# Side-chain replacements in a minibinder against amicyanin

## The starting design

The target was amicyanin from Leucobacter, and the starting design was a helical minibinder of 80 residues. It could not be placed on the target with confidence. Every structure and effect described here came from computation rather than measurement.

Target sequence: MRCTSTERGGIVAQRVSRRRLLSGAAGVLGAGAAALLAGCAPAGKPDPVPSDDDVKAYATVTVVDNRFEPAEVEIAPQQAVRWVFVGPSEHDVVADDRSFVSELLVEGSYTHQFTEEGEYPYLCSIHPEMRGVVRVVSP

Starting design: QSEFERKLGTFGYILQYYQQEYGEGSEAYRRMRRIYDRIRQNGTFTEEDLETAKRYAVAPDMADFFTRFFRAYQAYRAAQ

A model of the two together, with the target as the first chain:
């Protein structure tokens, strides 16, 4: 039996100056549905933290299969990052320190405002090789 | 809110990415912005616009998003 679990907490149901030249075509995958009846919960994924939807993001990260672009972002305290999910696969952003945790998303966005200086590594919970970092440093 | 309207919102966030990474003066941003503005202002999204968006997409997944967006647009227009 496969154990799967999606937390119902609601979404409550987001300075590298180098330019990149990328183009191409890719396949697509559909969205999954949440299931509540499982024999066990997956270890390790924390409850989602609500998105800071009303905060203007200083930096934007595009979530694609299977990477964060850009993978490294530098911001100042009180600035926010927005992750934009373009699909077609499900992904999330899960901070190592659990200070930001999105729902699994196919398409959409998630925004987090950072108040403290520090280094905030994160990953996608279903693709642990997908990793990124937000560095919050005073100007 | 229709699928088309949701995807138009996502395109708005993609524009923010292009503005941040390439700047307002870049060809990539200007091309994407022009497409976005024509859709918003005129309801016009052509096959040429789709091919341009796909050319400037930074990943195959983003190019595929624009294909799905174009299909959502066609469905939206057919329902009007």

Each round made one or more replacements in the binder and compared the result with the reference, the best design up to that point.

## The far end of helix 1

In round 1, Glu21Thr ranked worse than the starting design. It exchanged an acidic side chain in helix 1 for a short polar one. Neither version had a reliable position on the target, so no contact could explain the decline.

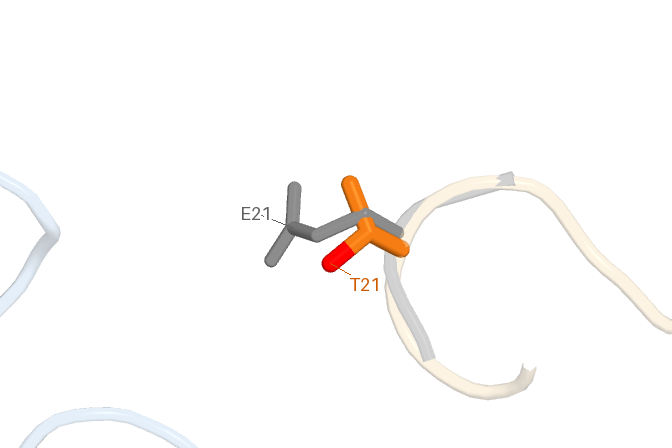
Glu21Thr, with the old binder laid onto the new pose and no target residue near enough to draw; close-ups show old side chains in gray, new ones in orange and target residues in blue. Here and below, any dashes link polar atoms that lie close in one sampled model; the description keeps to bonds found in a majority of the models.

Tyr22Gln, in round 2, also ranked lower. An aromatic ring gave way to a flexible amide, but the binding mode remained uncertain and offered no explanation.

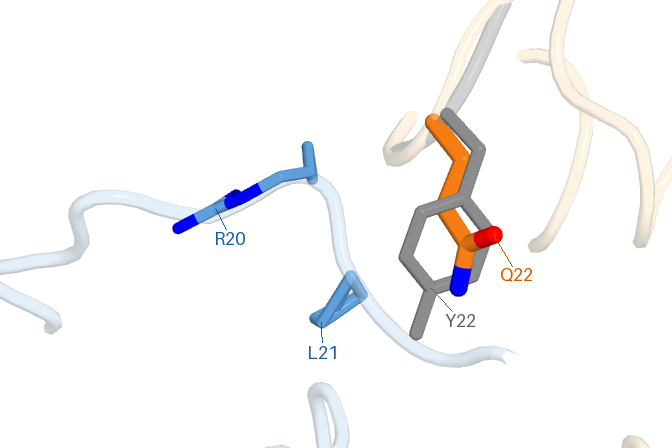
Tyr22Gln, with the old binder laid onto the new pose, beside target Arg20 and Leu21.

Round 3 introduced Tyr17Ala, and predicted affinity was far higher. The binder now adopted a defined pose, with its Ala17 against Thr60 on a target strand. The tyrosine had probably been too bulky to let helix 1 lie close to this surface. This design became the reference.

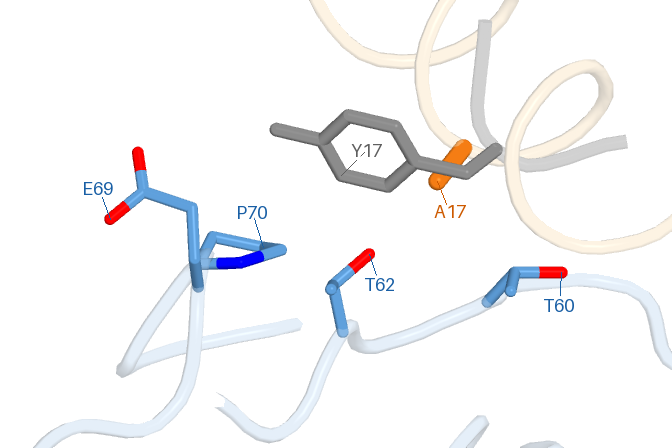
Tyr17Ala with target Thr60, Thr62, Glu69 and Pro70.

## Helix 1, helix 4 and the loop before helix 4

Round 4 combined Tyr13Ala, Gln20Leu and Asp61Asn, and the design ranked far worse. Binder Tyr13 had covered target Arg82, Val84 and Ser109, whereas alanine reached only Val84. Leu20 still touched target Ala59 but lacked the hydrogen bond that glutamine made to the Thr60 backbone. In helix 4, Asn61 removed a like-charge pairing with target Asp65 and added hydrogen bonds. The losses on helix 1 may have outweighed those gains, although the effects were not separated.

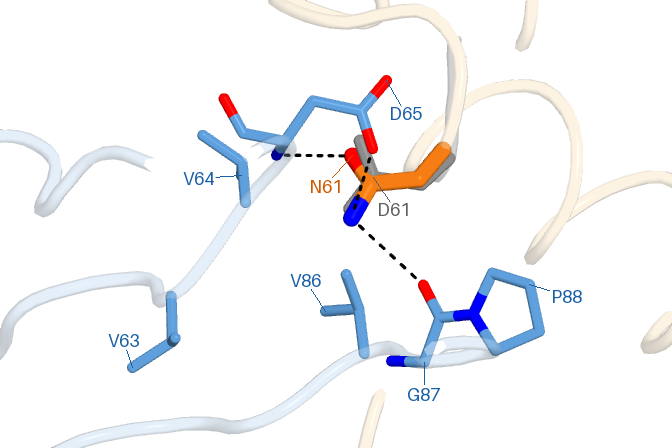
Asp61Asn with target Val64, Asp65, Val86, Gly87 and Pro88.

For Tyr13Arg, Gln20Thr and Met62Glu in round 5, the predicted effect was strongly negative. The first two kept their target partners, though Arg13 put a positive charge beside target Arg82. Binder Met62 had rested on target Thr62, while glutamate only grazed Thr62 and Val86. Either new charge could have been costly, and a new contact between binder Val58 and target Glu69 did not compensate.

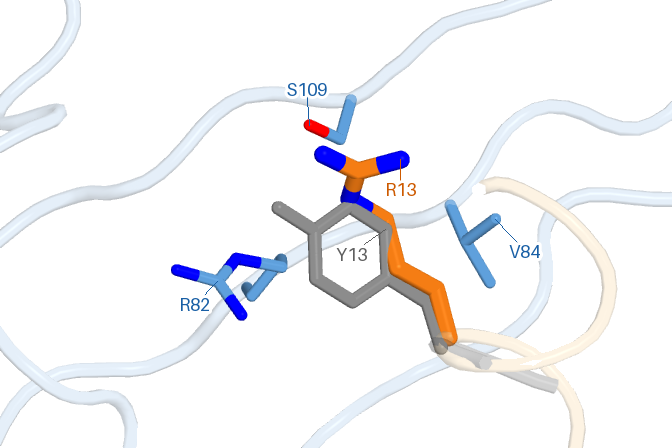
Tyr13Arg with target Arg82, Val84 and Ser109.

Ala59Ser alone ranked far lower in round 6. Binder Ala59, in the loop before helix 4, had packed against target Val64, and with serine the complex no longer had a dependable pose. A hydroxyl was presumably a poor match for this close, nonpolar contact.

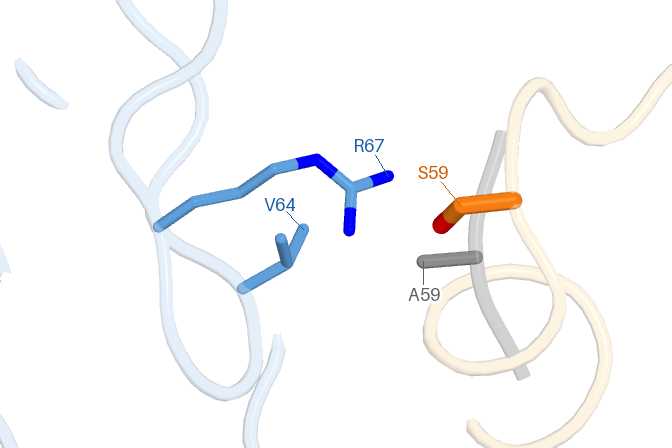
Ala59Ser with target Val64 and Arg67.

In round 7, Tyr13Phe gave a much lower predicted affinity. The ring still lay on target Arg82, Val84 and Ser109, so the contacts did not explain why removing the hydroxyl cost so much.

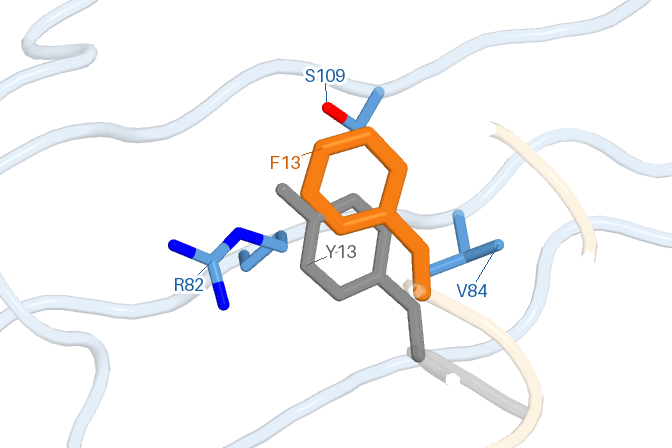
Tyr13Phe with target Arg82, Val84 and Ser109.

Round 8 brought together Ala17Ser, Gln20Met and Arg68Tyr, which ranked far worse and left the pose uncertain. In the reference, binder Ala17 and Gln20 had both engaged target Thr60. Arg68, in helix 4, had formed a salt bridge with target Glu107 and a hydrogen bond to the Val86 backbone. Methionine could not supply the glutamine's hydrogen bond, nor tyrosine the salt bridge, but no single cause was isolated.

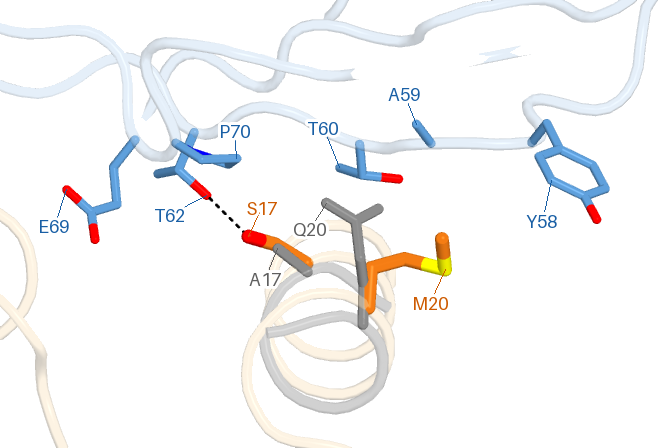
Gln20Met and Ala17Ser with target Tyr58, Ala59, Thr60, Thr62, Glu69 and Pro70.

The predicted effect of Asp61Tyr in round 9 was large and negative. Aspartate had touched target Val64 and Asp65 and hydrogen-bonded to the Asp65 backbone. Tyrosine lay on Thr62 and Val64 instead, and the binder shifted. Its Lys7 and Arg68 gained packing on target Glu107 and Pro88, respectively, but its Gln20, Glu21 and Val58 lost contacts with target Ala59, Pro70 and Arg67. The ring was apparently too large for the existing arrangement.

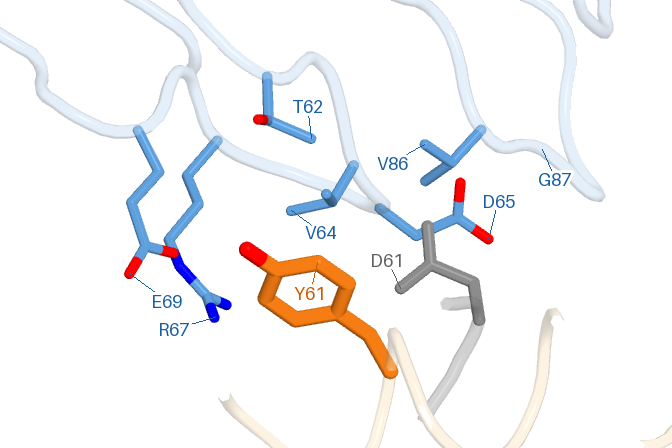
Asp61Tyr with target Thr62, Val64, Asp65, Arg67, Glu69, Val86 and Gly87.

## Position 10 and the rest of the contact face

Thr10Ile ranked better in round 10 and was carried forward with Tyr17Ala as the new reference. In helix 1, threonine had only brushed target Val84 and Phe85, whereas isoleucine packed against Glu107. Binder Arg6 also gained a salt bridge to that glutamate, although binder Glu3 brought a like charge near it. The larger, branched hydrocarbon probably seated this end of the helix more firmly.

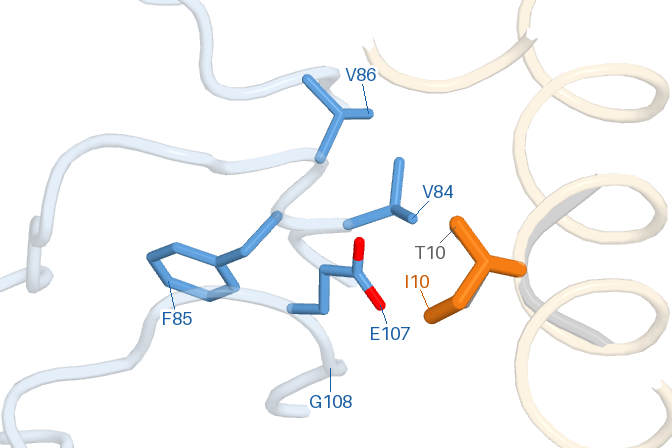
Thr10Ile with target Val84, Phe85, Val86, Glu107 and Gly108.

With Ile10Met, Ala17Phe and Val58Ala in round 11, predicted affinity fell sharply. The complex could no longer be placed reliably. Previously, the three positions had packed on target Glu107, packed on Thr60 and made a backbone hydrogen bond to Arg67, respectively. Restoring a ring at position 17 was a plausible cause, given round 3, but the other replacements may have contributed.

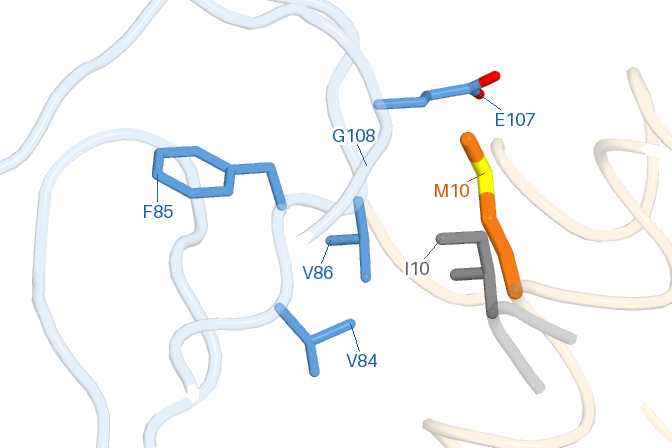
Ile10Met with target Val84, Phe85, Val86, Glu107 and Gly108.

Round 12 tested Ala17Ser alone, and it ranked far lower. Serine kept the contact with target Thr60 and even added a hydrogen bond to Thr62. That bond may not have repaid the cost of burying a hydroxyl, and serine also favors a helix less than alanine does. Small size alone was not enough here.

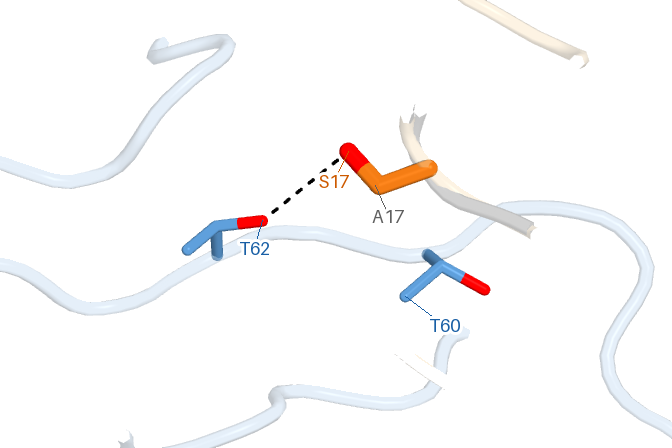
Ala17Ser with target Thr60 and Thr62.

Glu21Arg, Ala59Ser and Phe70Tyr together ranked much worse in round 13. Arg21 traded packing on target Pro70 for a salt bridge with Glu69, Ser59 stayed on target Val64, and binder position 70 had no lasting contact in either form. Binder Gln20 and Asp61 gained contacts with target Tyr58 and Pro88, respectively. None of this explained the decline, though Ala59Ser was a likely contributor after its result in round 6.

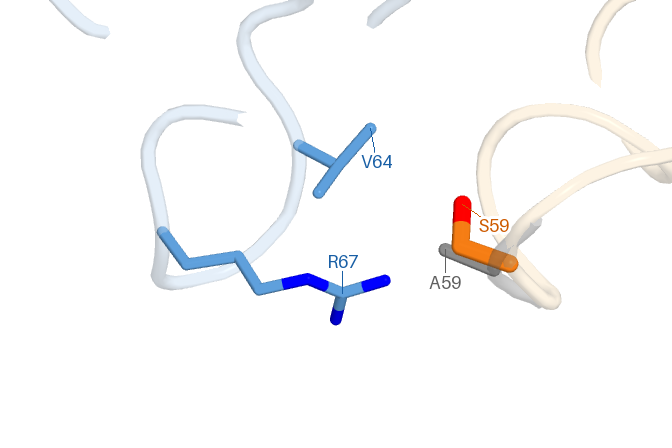
Ala59Ser with target Val64 and Arg67.

In round 14, Ile10Asn had a strongly negative predicted effect. Isoleucine's packing on target Glu107 gave way to an unresolved pose. Together with the earlier threonine, this suggested that position 10 was better served by a nonpolar side chain than by a short polar one.

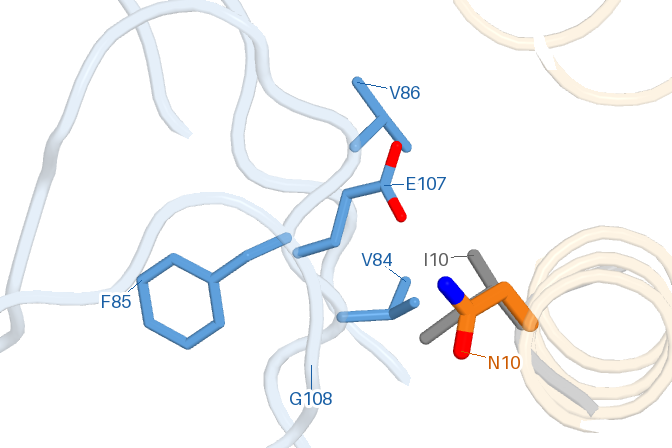
Ile10Asn, with the variant laid onto the earlier pose, beside target Val84, Phe85, Val86, Glu107 and Gly108.

## The center and edges of the interface

Round 15 combined Tyr13Phe, Glu21Arg and Val58Asp, and predicted affinity was higher. Phe13 kept the tyrosine's three partners. Arg21 left target Pro70 to pack against Glu69 and form a salt bridge with it, while Asp58 lost the backbone hydrogen bond to target Arg67 and only skimmed that residue. Binder Pro60 and Asp61 gained contacts with target Asp65, and Asp61 also reached Pro88.

Better charge matching near target Glu69 and closer seating of helix 4 were plausible reasons. However, Tyr13Phe and Glu21Arg had each appeared in lower-ranked designs, so the gain could be credited only to the combination. All three replacements entered the reference.

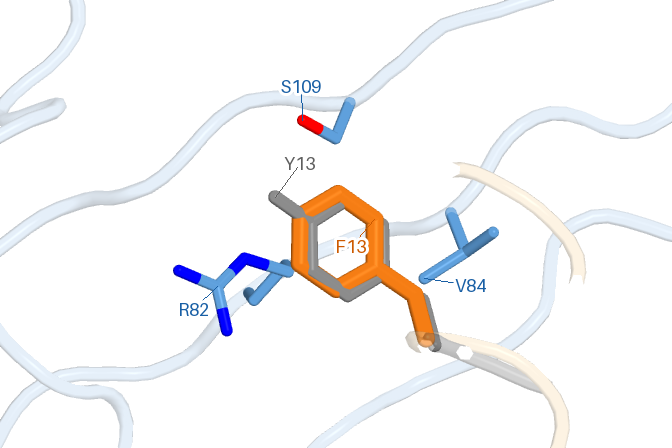
Tyr13Phe with target Arg82, Val84 and Ser109.

Arg6Asn ranked about the same in round 16 and was not kept. Binder Arg6 no longer held its earlier salt bridge in this reference, and asparagine likewise found no steady partner, which fitted the neutral result. Binder Met62 lost its packing on target Thr62 without an evident penalty.

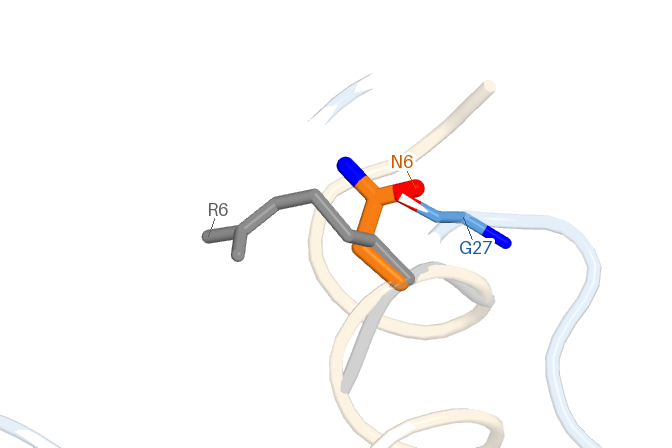
Arg6Asn, with the old binder laid onto the new pose, beside target Gly27.

Predicted affinity dropped far below the reference with Arg21Tyr, Asp64Ser and Phe65Tyr in round 17. Tyr21 lay on target Pro70, giving up the Glu69 salt bridge. In helix 4, Ser64 lost a marginal contact with target Pro88, and Tyr65 kept target Glu107 but lost Val86. Binder Pro60, Asp61 and Met62 also lost contacts. Both helices seemed to have loosened, though the share of each replacement was unknown.

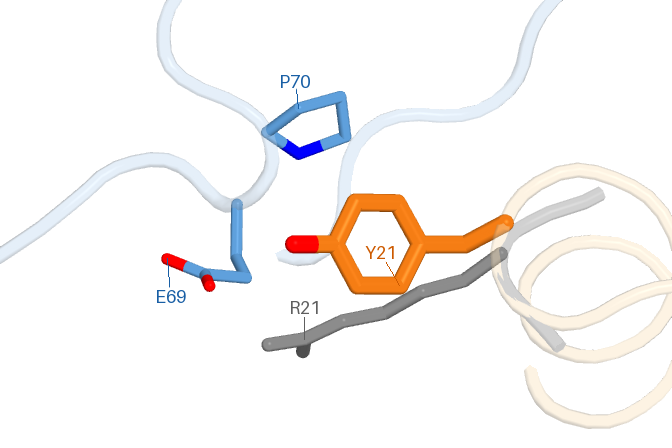
Arg21Tyr with target Glu69 and Pro70.

Round 18, with Gln16Ala, Ala17Asn and Arg68Lys, ranked far worse and yielded no trustworthy pose. Alanine could not reproduce the hydrogen bond from binder Gln16 to target Arg82, and asparagine added size and polarity where Ala17 had met target Thr60. Lysine kept the charge of Arg68 but lacked the guanidinium group suited to engaging target Glu107 and the Val86 backbone together. Any of these could have mattered.

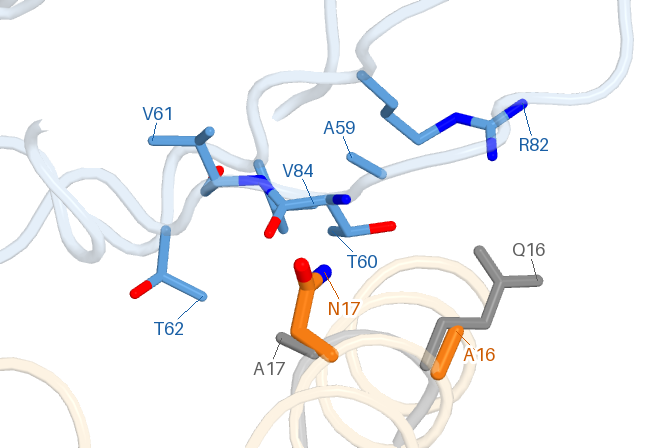
Ala17Asn and Gln16Ala, with the variant laid onto the earlier pose, beside target Ala59, Thr60, Thr62, Arg82 and Val84.

In round 19, Asp61Ala left predicted affinity essentially unchanged, and the reference was retained. Alanine kept the packing on target Val64 and the backbone hydrogen bond to Asp65. It lost the packing on Asp65 and Pro88 and the side-chain hydrogen bond, but also removed the like charge beside Asp65. These effects may have canceled.

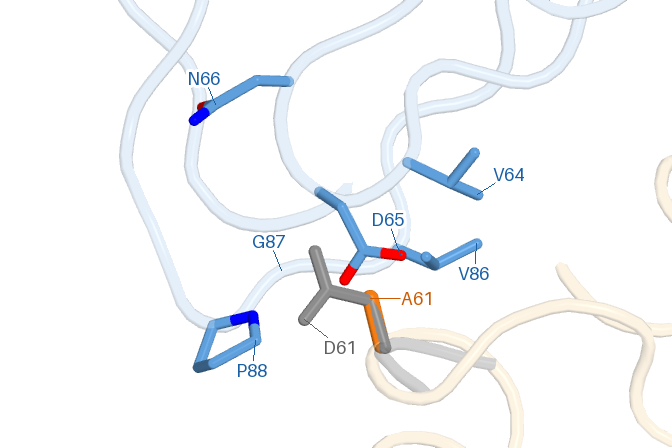
Asp61Ala with target Val64, Asp65, Asn66, Val86, Gly87 and Pro88.

## The assembled interface

The best design was that of round 15, carrying Thr10Ile, Tyr13Phe, Tyr17Ala, Glu21Arg and Val58Asp. It ranked far better than the start and had a confidently predicted interface, formed by helix 1, helix 4 and the preceding loop.

Final design: QSEFERKLGIFGFILQAYQQRYGEGSEAYRRMRRIYDRIRQNGTFTEEDLETAKRYADAPDMADFFTRFFRAYQAYRAAQ

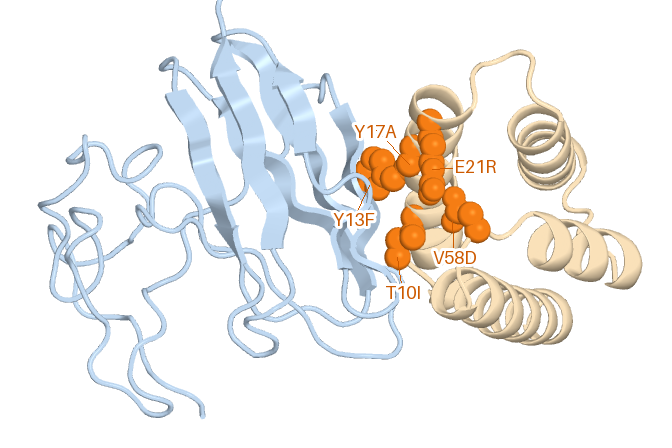
The final complex, with the target in pale blue, the binder in pale orange and side chains that differ from the start as orange spheres.

## What this target wants from a binder

The predictions favored close, largely nonpolar packing across the target's strands. Single replacements gave the clearest support to alanine at binder position 17 against target Thr60, isoleucine at 10 against Glu107, and alanine at 59 against Val64. An aromatic ring at 13 covered target Arg82, Val84 and Ser109, although phenylalanine was favored only alongside Arg21 and Asp58. Binder Ile14, Met62 and Phe65 gathered around target Val86.

Polar contacts bordered this packing, with less direct evidence for each. Binder Gln16 hydrogen-bonded to target Arg82, and Gln20 to the Thr60 backbone. Positive side chains met the target's glutamates, with Arg21 at Glu69 and both Lys7 and Arg68 at Glu107.

Binder position 6 tolerated asparagine, and position 61 accepted either aspartate or alanine. The predictions argued against bulky rings at 17 and 61, and against short polar side chains at 10, 17 and 59, even where one added a hydrogen bond.